Student: The target is ESX-1 secretion-associated protein from Mycobacteroides, and the sequence may be just one domain of it: MTDLLLQVDPEALLSFAQQLEGRADDLEAGLAAQRMKVESVVARAGSMYTKDGRVSPVFKPMGSAVDKALDKAEENVSALTKTLRNDAELLREFVAAHEEAERRAVDGWEAGELQVKPRGAVA
The binder is a minibinder of 80 residues, and its starting sequence is: NLLSSGVSSSDLIKEAKRHIKLAKKAYEEDKASFEKAIKLIEKWIENGKDASPEQIEAAKEIIEEAKKLIAITEKHVKAL

Backbone model:
Amino acid sequence: MTDLLLQVDPEALLSFAQQLEGRADDLEAGLAAQRMKVESVVARAGSMYTKDGRVSPVFKPMGSAVDKALDKAEENVSALTKTLRNDAELLREFVAAHEEAERRAVDGWEAGELQVKPRGAVA
Amino acid sequence: NLLSSGVSSSDLIKEAKRHIKLAKKAYEEDKASFEKAIKLIEKWIENGKDASPEQIEAAKEIIEEAKKLIAITEKHVKAL
């Protein structure tokens, strides 16, 4: 039902495009905020527990594992948000092309009607 | 032009939904990577004979923040 309405309603297609971008923005912002919190704790752990000024080698494998997972998740979210924004742009381009095609058809019909009317030709 | 290539609005919607499904699958792989990192930290806590109390607490804090990251990211992924 909802998908059928989106197929025939330009306003619904534009609303869907806006929803895609909004959801992508929320996901990207949510991950970025949480990444900052995780990185802050990892940085503090690496700096706060070196009694004699030595970097603790115990936290390096743990920090590296977390950083790798963060980097991969950010790459996946960045690729997703770019893809969904492109999907939204294609929906907007479709609506624009559809409205232009509709305008050209109306203009062609009206131009033909006006030409017939001024001449009054039935001949 | 999208109309001249025969692309329909239904095609565009279907493709966007397919991209969301692929993203949800990629998220499950990311979640598994975080859970693996958490398990490594948990094993270190269990076996860390020479770890100070401060080092153990820092490791626990990293686990808790990683779990929060997973939960919040999953909430946003489910909203797609």
What does the site look like?

Tutor: It is almost entirely helical. Leucines, valines, methionines and phenylalanines make up much of the surface, with charged residues such as Asp26, Arg44 and Asp87 among them. The binder lays two helices joined by a loop against it. The first helix runs past the target's Phe16, Phe94, Leu80 and Met62, and the second past its Val41, Val38 and Leu27. Keep in mind that every structure and every verdict here is a computer prediction of how good the interface looks; no experiment stands behind any of it.

Student: The starting design is the current lead, then. The first step makes three edits in helix 1: tyrosine in place of His19, tyrosine in place of Glu29 and isoleucine in place of Phe34. Is this variant predicted to bind the target more strongly?

Tutor: No, it is predicted to bind more weakly, by a plain margin. His19 hydrogen-bonds to the target's Asp87 and rests on Thr83. Tyr19 gives up that bond and leans on Leu80, Thr83 and Leu84. Glu29 has no lasting contact, and Tyr29 only grazes Asn76. Phe34 covers Ala69, Leu70 and Ala73, while Ile34 just brushes Ala69. The loss of aromatic surface at 34 may matter, but the pose also shifts, and the three edits can't be separated.

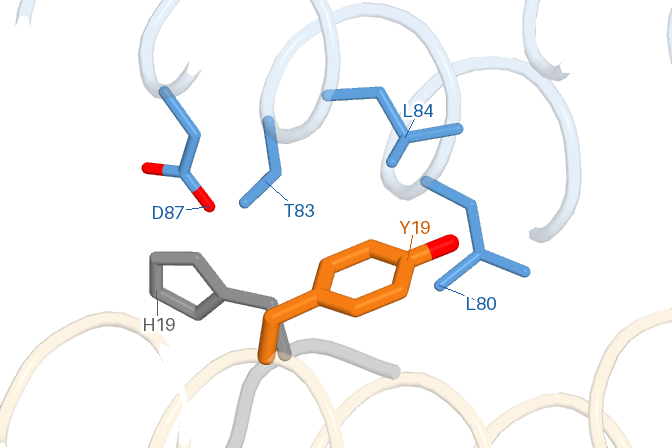
Tyrosine in place of the binder's His19, near the target's Leu80, Thr83, Leu84 and Asp87, with the old side chain in gray, the new one in orange and the target's residues in blue. Each close-up shows one of several predicted models, with close polar atoms joined by dashes; the description keeps to bonds found in a majority of the models.

Student: The current lead stays as it was. Next come valine in place of Leu12 and serine in place of Ala37, both in helix 1, and isoleucine in place of Leu80 in the tail. Is binding impaired by these edits?

Tutor: Yes, badly impaired, according to the prediction. Leu12 sits against the target's Leu90, Leu91 and Phe94; Val12 keeps Phe94 and picks up Leu13 but loses the other two. Ala37 touches Ala65 and Val66, whereas Ser37 barely reaches Ala69. The binder's Ile80 keeps Arg23 and adds the target's Leu80 and Leu84, so the tail gains contacts. A likely factor is the smaller oily surface at 12, though the step doesn't isolate it.

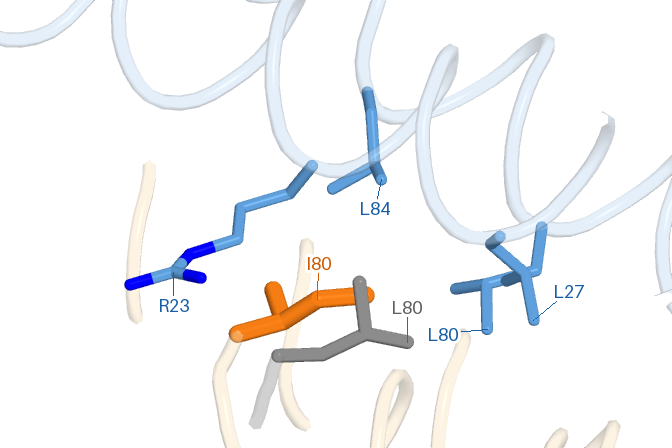
Isoleucine in place of the binder's Leu80, near the target's Arg23, Leu27, Leu80 and Leu84.

Student: The lead is still the starting design. Now a single edit near the start of helix 2: methionine in place of Glu54. Is it deleterious to binding of the target?

Tutor: No, it is predicted to be neutral. Glu54 only skims the target's Tyr49, and Met54 settles against Met48 instead. Sulfur-containing, greasy side chains suit each other, but one such contact seems to add little here.

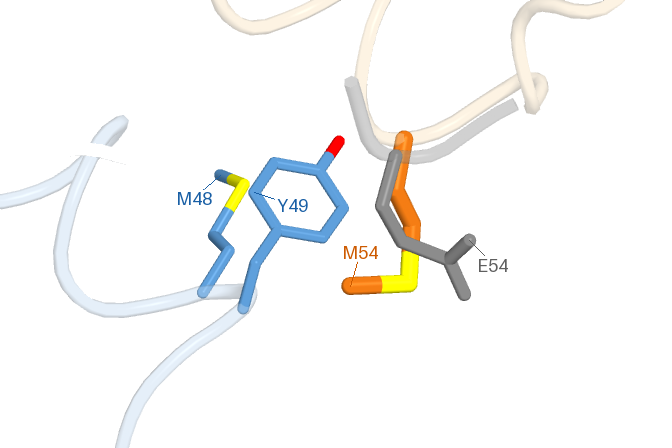
Methionine in place of the binder's Glu54, near the target's Met48 and Tyr49.

Student: So that edit isn't carried forward. What about lysine in place of Ala66, in the middle of helix 2? Is this variant predicted to bind more strongly?

Tutor: No, it is predicted to bind far more weakly. Ala66 lightly touches the target's Val38. Lys66 is longer, yet makes only glancing contact with Gln34, Val38, Val66 and Leu70. Elsewhere, the binder's Ile13 loses Phe16, and Ala37 loses Ala65 and Val66. The probable reason is that a charged amine is poorly matched to a mostly oily patch.

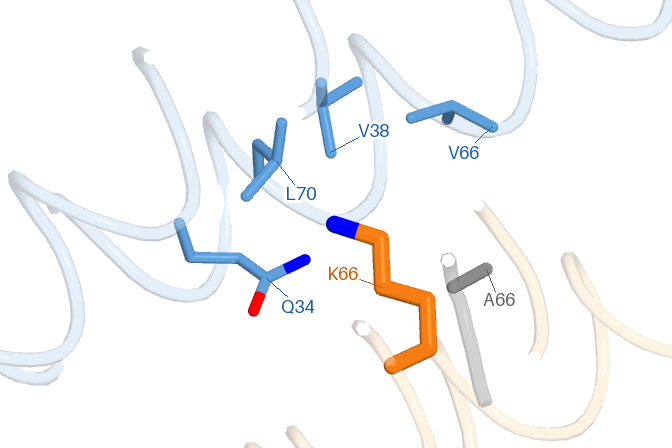
Lysine in place of the binder's Ala66, near the target's Gln34, Val38, Val66 and Leu70.

Student: The lead is unchanged again. Near the end of helix 2, the next edit puts lysine in place of His76. Is binding impaired by it?

Tutor: Not at all; the prediction is that binding is enhanced, by a plain margin. His76 rests on the target's Asp26 and Leu27. Lys76 keeps both, reaches Gly30 as well and forms a salt bridge with Asp26. The opposite charges probably help. The binder's Ile20 also gains Leu84, and its Leu80 gains Leu27.

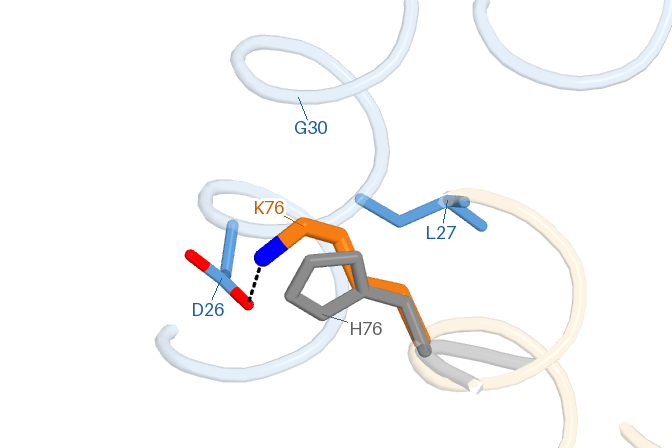
Lysine in place of the binder's His76, near the target's Asp26, Leu27 and Gly30.

Student: Then the current lead now carries Lys76. Onto it goes glutamine in place of Asp30, in helix 1. Is that deleterious to binding of the target?

Tutor: Yes, strongly deleterious by the prediction, and the contacts don't explain why. Asp30 rests on the target's Ala73 and hydrogen-bonds to Asn76, and Gln30 does both as well. Two contacts vanish elsewhere, Ile20 with Leu84 and Val77 with Leu27, but they seem too little for so large a drop.

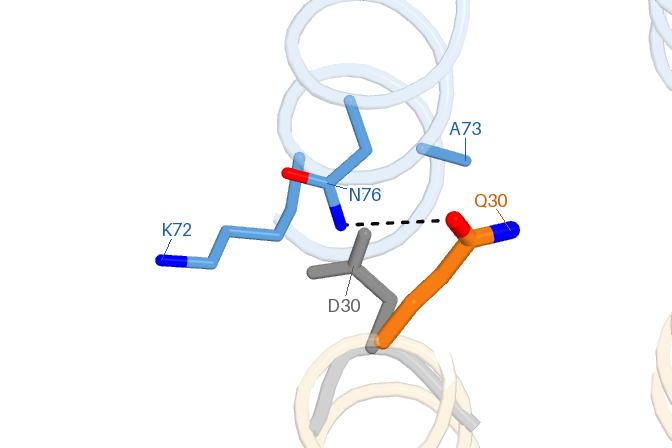
Glutamine in place of the binder's Asp30, near the target's Lys72, Ala73 and Asn76.

Student: The lead keeps Asp30 and Lys76. The next step combines serine in place of Asn1 at the front end, tyrosine in place of Ile41 late in helix 1 and leucine in place of Ala66 in helix 2. Is this variant predicted to bind more strongly?

Tutor: Yes, it is predicted to bind more strongly, by a plain margin. Ile41 touches only the target's Met62, while Tyr41 covers Phe59, Met62 and Val66. Leu66 nestles against Val38 and Val66, where alanine scarcely reached. Ser1 does less than Asn1, just grazing Ala97. Ala37 loses Ala65 and Val66, and the binder's Leu80 loses Leu27. The added nonpolar and aromatic surface at 41 and 66 plausibly helps, but the edits arrive together and can't be credited singly.

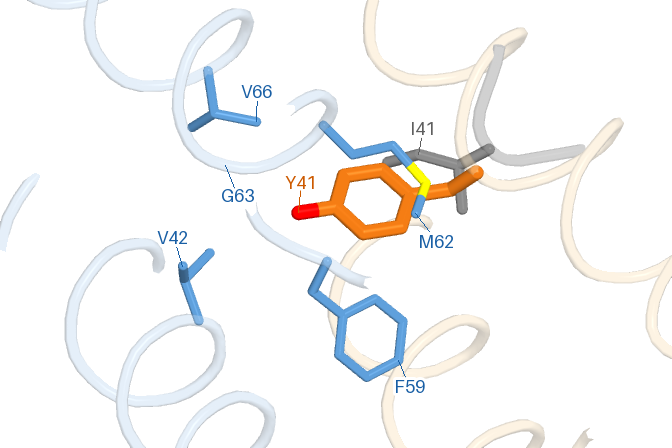
Tyrosine in place of the binder's Ile41, near the target's Val42, Phe59, Met62, Gly63 and Val66.

Student: So Ser1, Tyr41 and Leu66 join Lys76 in the current lead. Now take asparagine in place of Asp30 and glutamate in place of Phe34, both in helix 1, with aspartate in place of Glu61 in helix 2. Is binding impaired?

Tutor: No, it is predicted to be preserved. Asn30 keeps both the contact with the target's Ala73 and the hydrogen bond to Asn76. Glu34 holds on to Leu70 but drops Ala69 and Ala73. Glu61 has a salt bridge with Arg44 and rests on Val41; the shorter Asp61 loses the bridge and barely meets Val41. Meanwhile Ala37 regains Ala65 and Val66, and Tyr41 gains a hydrogen bond to the backbone of Gly63. Those gains may offset the losses.

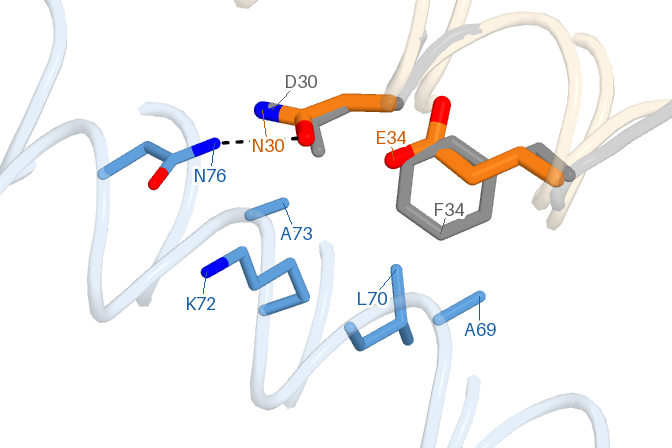
Asparagine in place of the binder's Asp30 and glutamate in place of its Phe34, near the target's Ala69, Leu70, Lys72, Ala73 and Asn76.

Student: The lead doesn't change. The next three edits are all in helix 2: phenylalanine in place of Glu54, glycine in place of Ala58 and lysine in place of Glu61. Are they deleterious to binding?

Tutor: No, together they are predicted to be neutral. Phe54 keeps the target's Met48 and adds Tyr49. Gly58 only brushes Ala45, where Ala58 also met Met48. Lys61 loses the salt bridge with Arg44, as expected with two positive charges. The aromatic gain at 54 may balance the losses, but the step can't show that.

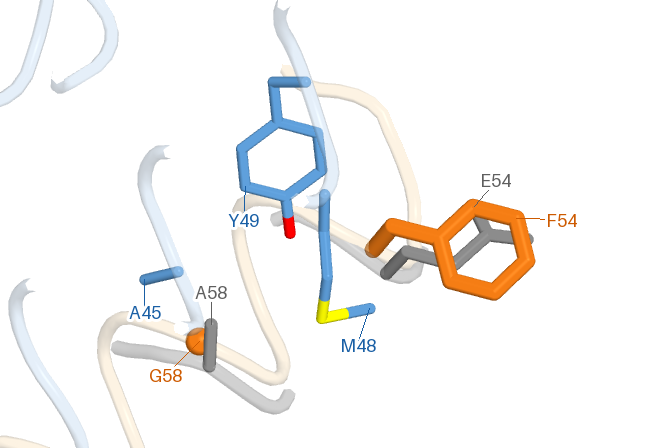
Glycine in place of the binder's Ala58 and phenylalanine in place of its Glu54, near the target's Ala45, Met48 and Tyr49.

Student: Those are left out too. What of aspartate in place of Lys43 at the end of helix 1, asparagine in place of Asp50 in the loop and leucine in place of Gln55 in helix 2? Is the variant predicted to bind more strongly?

Tutor: No, it appears comparable in the prediction. Positions 43 and 50 have no steady contact with the target before or after. Leu55 rests on Tyr49 and Phe59, just as Gln55 does. With so little altered at the interface, a flat result is unsurprising.

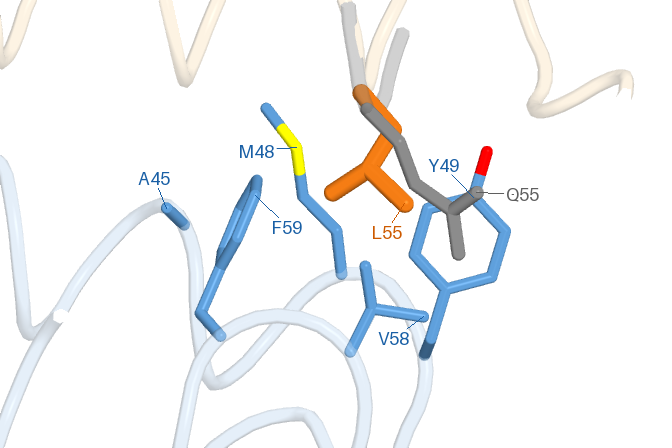
Leucine in place of the binder's Gln55, near the target's Ala45, Met48, Tyr49, Val58 and Phe59.

Student: The lead holds. Back to position 54, with aspartate in place of Glu54 as the only edit. Is binding impaired?

Tutor: No, the prediction has it preserved. Glu54 lies against the target's Met48 in the current lead, and Asp54 does the same. The acid is shorter, but the charge and the contact both remain.

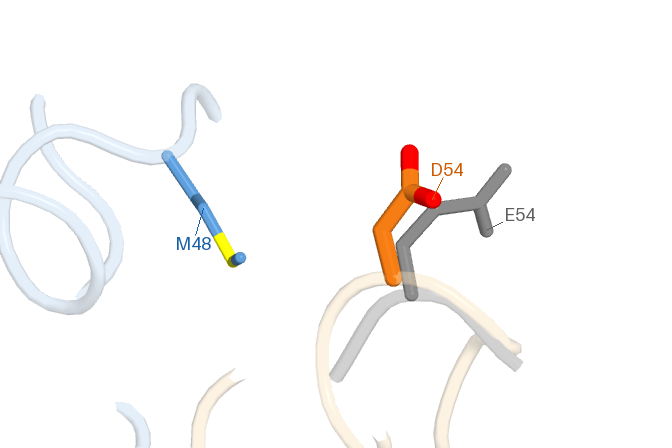
Aspartate in place of the binder's Glu54, near the target's Met48.

Student: Still the same lead. This step puts glutamine in place of Ser9 and tryptophan in place of Ala16, both in helix 1, and glutamine in place of Glu61 in helix 2. Is it deleterious to binding?

Tutor: Yes, strongly deleterious as predicted. Ala16 fits against the target's Phe16, Leu20 and Asp87. Trp16 loses Leu20 but spreads over Met1, Leu5 and Leu91. Gln9 trades Leu13 and Phe94 for Leu5 and Leu6, and Gln61 keeps Val41 without the salt bridge to Arg44. At the front end, Leu2 loses Leu90 and Glu93, and Leu3 loses Phe94. Tryptophan's bulk may disturb its surroundings, but that is a suspicion, since three edits came at once.

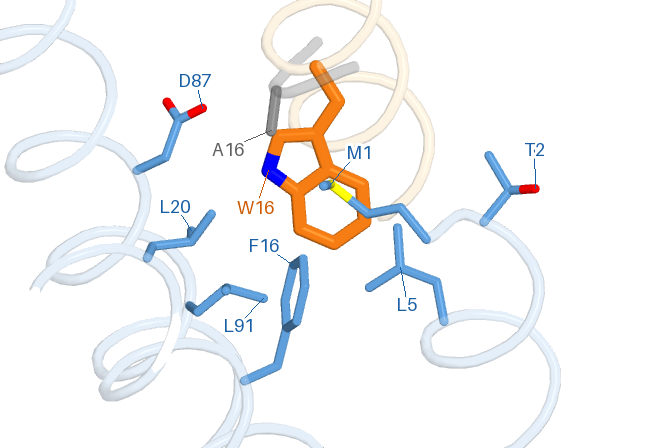
Tryptophan in place of the binder's Ala16, near the target's Met1, Thr2, Leu5, Phe16, Leu20, Asp87 and Leu91.

Student: None of those is kept. In the later part of helix 2, glutamine now goes in place of Thr73. Is this variant predicted to bind more strongly?

Tutor: No, it is predicted to be comparable. Thr73 hardly touches the target's Leu27 and Leu31. Gln73 lies against Leu31 and hydrogen-bonds to its backbone, but the binder's Leu69 loses Val38. The new polar contact may simply be paid for by the lost oily one.

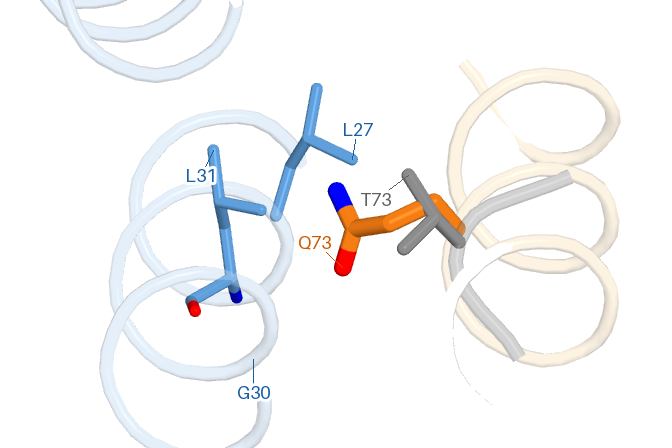
Glutamine in place of the binder's Thr73, near the target's Leu27, Gly30 and Leu31.

Student: The lead stays put. Position 55 returns, this time with glutamate in place of Gln55 alone. Is binding impaired by it?

Tutor: No, it is preserved in the prediction, though the contacts rearrange. Gln55 sits on the target's Tyr49 and Phe59. Glu55 turns to Met48, Thr50 and Ser56, with a hydrogen bond to Ser56. Tyr41 and Trp44 both lose Phe59, but Tyr41 gains hydrogen bonds to the backbones of Val58 and Gly63. New polar contacts may make up for the lost aromatic ones.

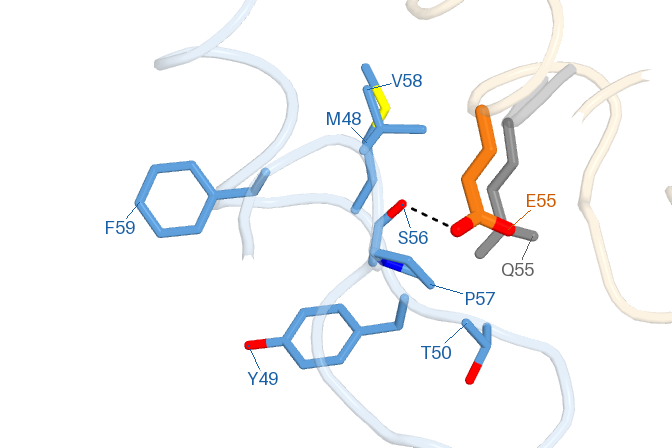
Glutamate in place of the binder's Gln55, near the target's Met48, Tyr49, Thr50, Ser56, Pro57, Val58 and Phe59.

Student: No change of lead, then. Next is serine in place of Leu69 in helix 2. Is it deleterious to binding of the target?

Tutor: Yes, deleterious by the prediction, and plainly so. Leu69 spans the target's Leu31, Gln34 and Val38. Ser69 gains a hydrogen bond to Gln34 but abandons Leu31 and Val38. A small polar group probably can't replace that oily contact.

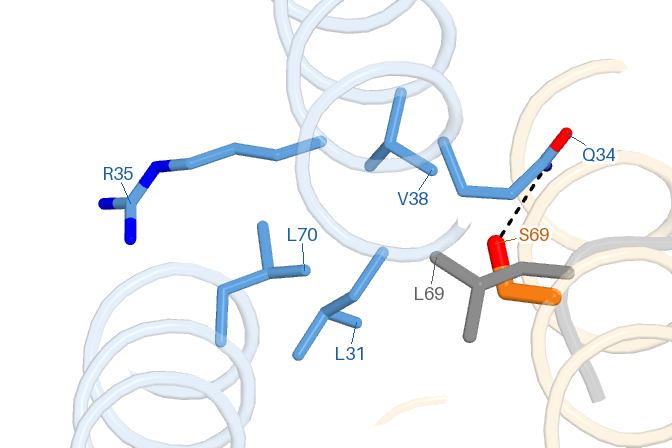
Serine in place of the binder's Leu69, near the target's Leu31, Gln34, Arg35, Val38 and Leu70.

Student: Leu69 remains in the lead. Early in helix 1, asparagine now goes in place of Ile13. Is this variant predicted to bind more strongly?

Tutor: No, it is predicted to bind far more weakly. Ile13 rests on the target's Leu13 and Phe16, and Asn13 has no steady contact at all. Nearby, Leu2 loses Glu93 and Phe94, and Leu3 loses Ala97. A polar amide is likely a poor partner for this greasy spot.

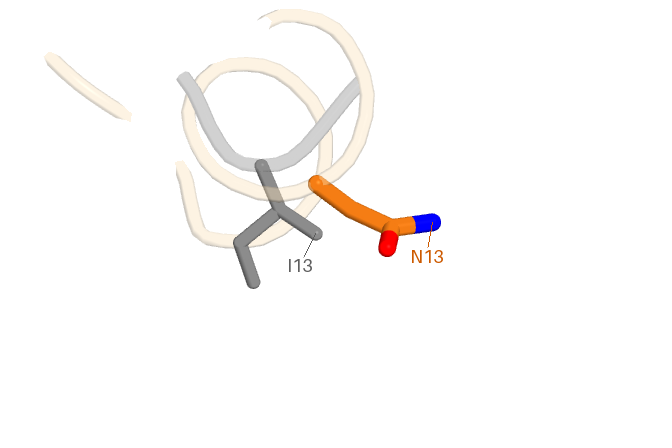
Asparagine in place of the binder's Ile13, with the old binder laid onto the new pose and no target residue close enough to be drawn.

Student: The same lead faces another step at that position: phenylalanine in place of Ile13 and valine in place of Leu40, both in helix 1, with leucine in place of Val77 in helix 2. Is binding impaired?

Tutor: Yes, severely, according to the prediction. Phe13 keeps the target's Phe16 but loses Leu13. Val40 still meets Met62. Leu77, though larger than valine, loses its contact with the target's Leu27. Farther off, Ile20 loses Leu84, Glu65 loses Val41 and Leu66 loses Val38. Phe13 may be too large for the space isoleucine fills, but the three edits can't be told apart.

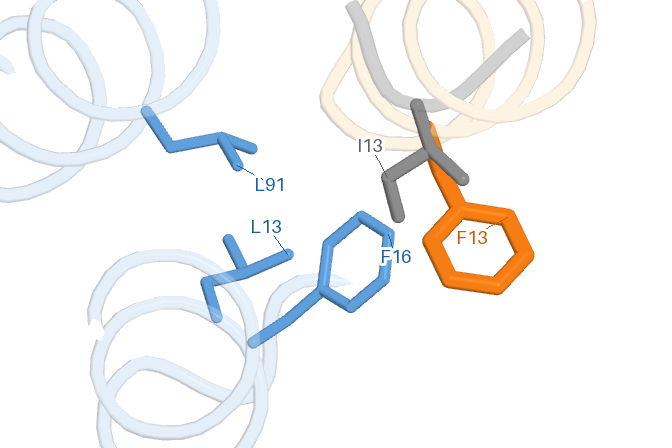
Phenylalanine in place of the binder's Ile13, near the target's Leu13, Phe16 and Leu91.

Student: Which design comes out best overall?

Tutor: The one with Ser1, Tyr41, Leu66 and Lys76, predicted to be far better than the starting design: SLLSSGVSSSDLIKEAKRHIKLAKKAYEEDKASFEKAIKLYEKWIENGKDASPEQIEAAKEIIEELKKLIAITEKKVKAL

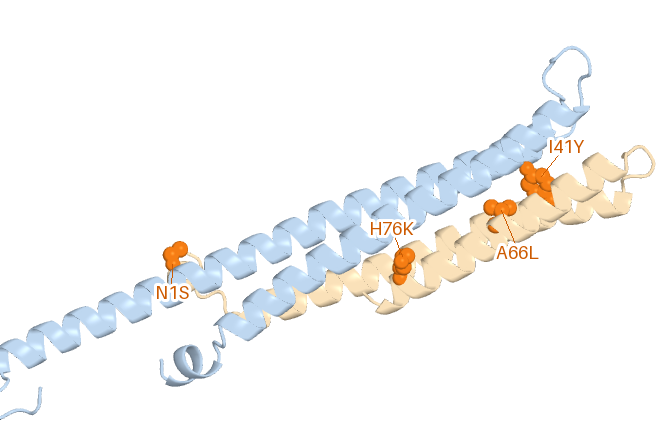
The whole final complex, with the target in pale blue, the binder in pale orange and the side chains that differ from the start as orange spheres.

Student: What, then, does this target want from a binder?

Tutor: The predictions favor oily side chains of the right size along both helices. In helix 1, Leu12 and Ile13 face the target's Leu13, Phe16, Leu90, Leu91 and Phe94. Asparagine at 13 is costly by itself, while valine at 12 and phenylalanine at 13 appear only in poor combinations. In helix 2, leucine suits position 69 better than serine does. Position 66 rejects lysine, and leucine there belongs to a combination that improves the prediction, alongside Tyr41 over Phe59, Met62 and Val66.

Student: And where does polarity belong?

Tutor: Where the target offers a partner. Lys76 opposite Asp26 is the clearest case, because that edit stands alone. His19 bonding to Asp87 looks worth keeping, though its replacement was tested only in company. At 30, aspartate is the safe choice: glutamine alone fares very badly for no visible reason, while asparagine is tolerated within a combination.

Student: Which positions are forgiving, and what should be avoided?

Tutor: Positions 54 and 55 accept varied side chains, and 73 accepts glutamine, all with little predicted effect. The salt bridge from Glu61 to Arg44 is absent from two combinations that hold level, so it may not be essential. Position 34 is unsettled: isoleucine sits in a weaker combination, glutamate in a level one. Avoid polar or charged groups at 13, 66 and 69, and be wary of great bulk at 16, where tryptophan appears in a very poor combination.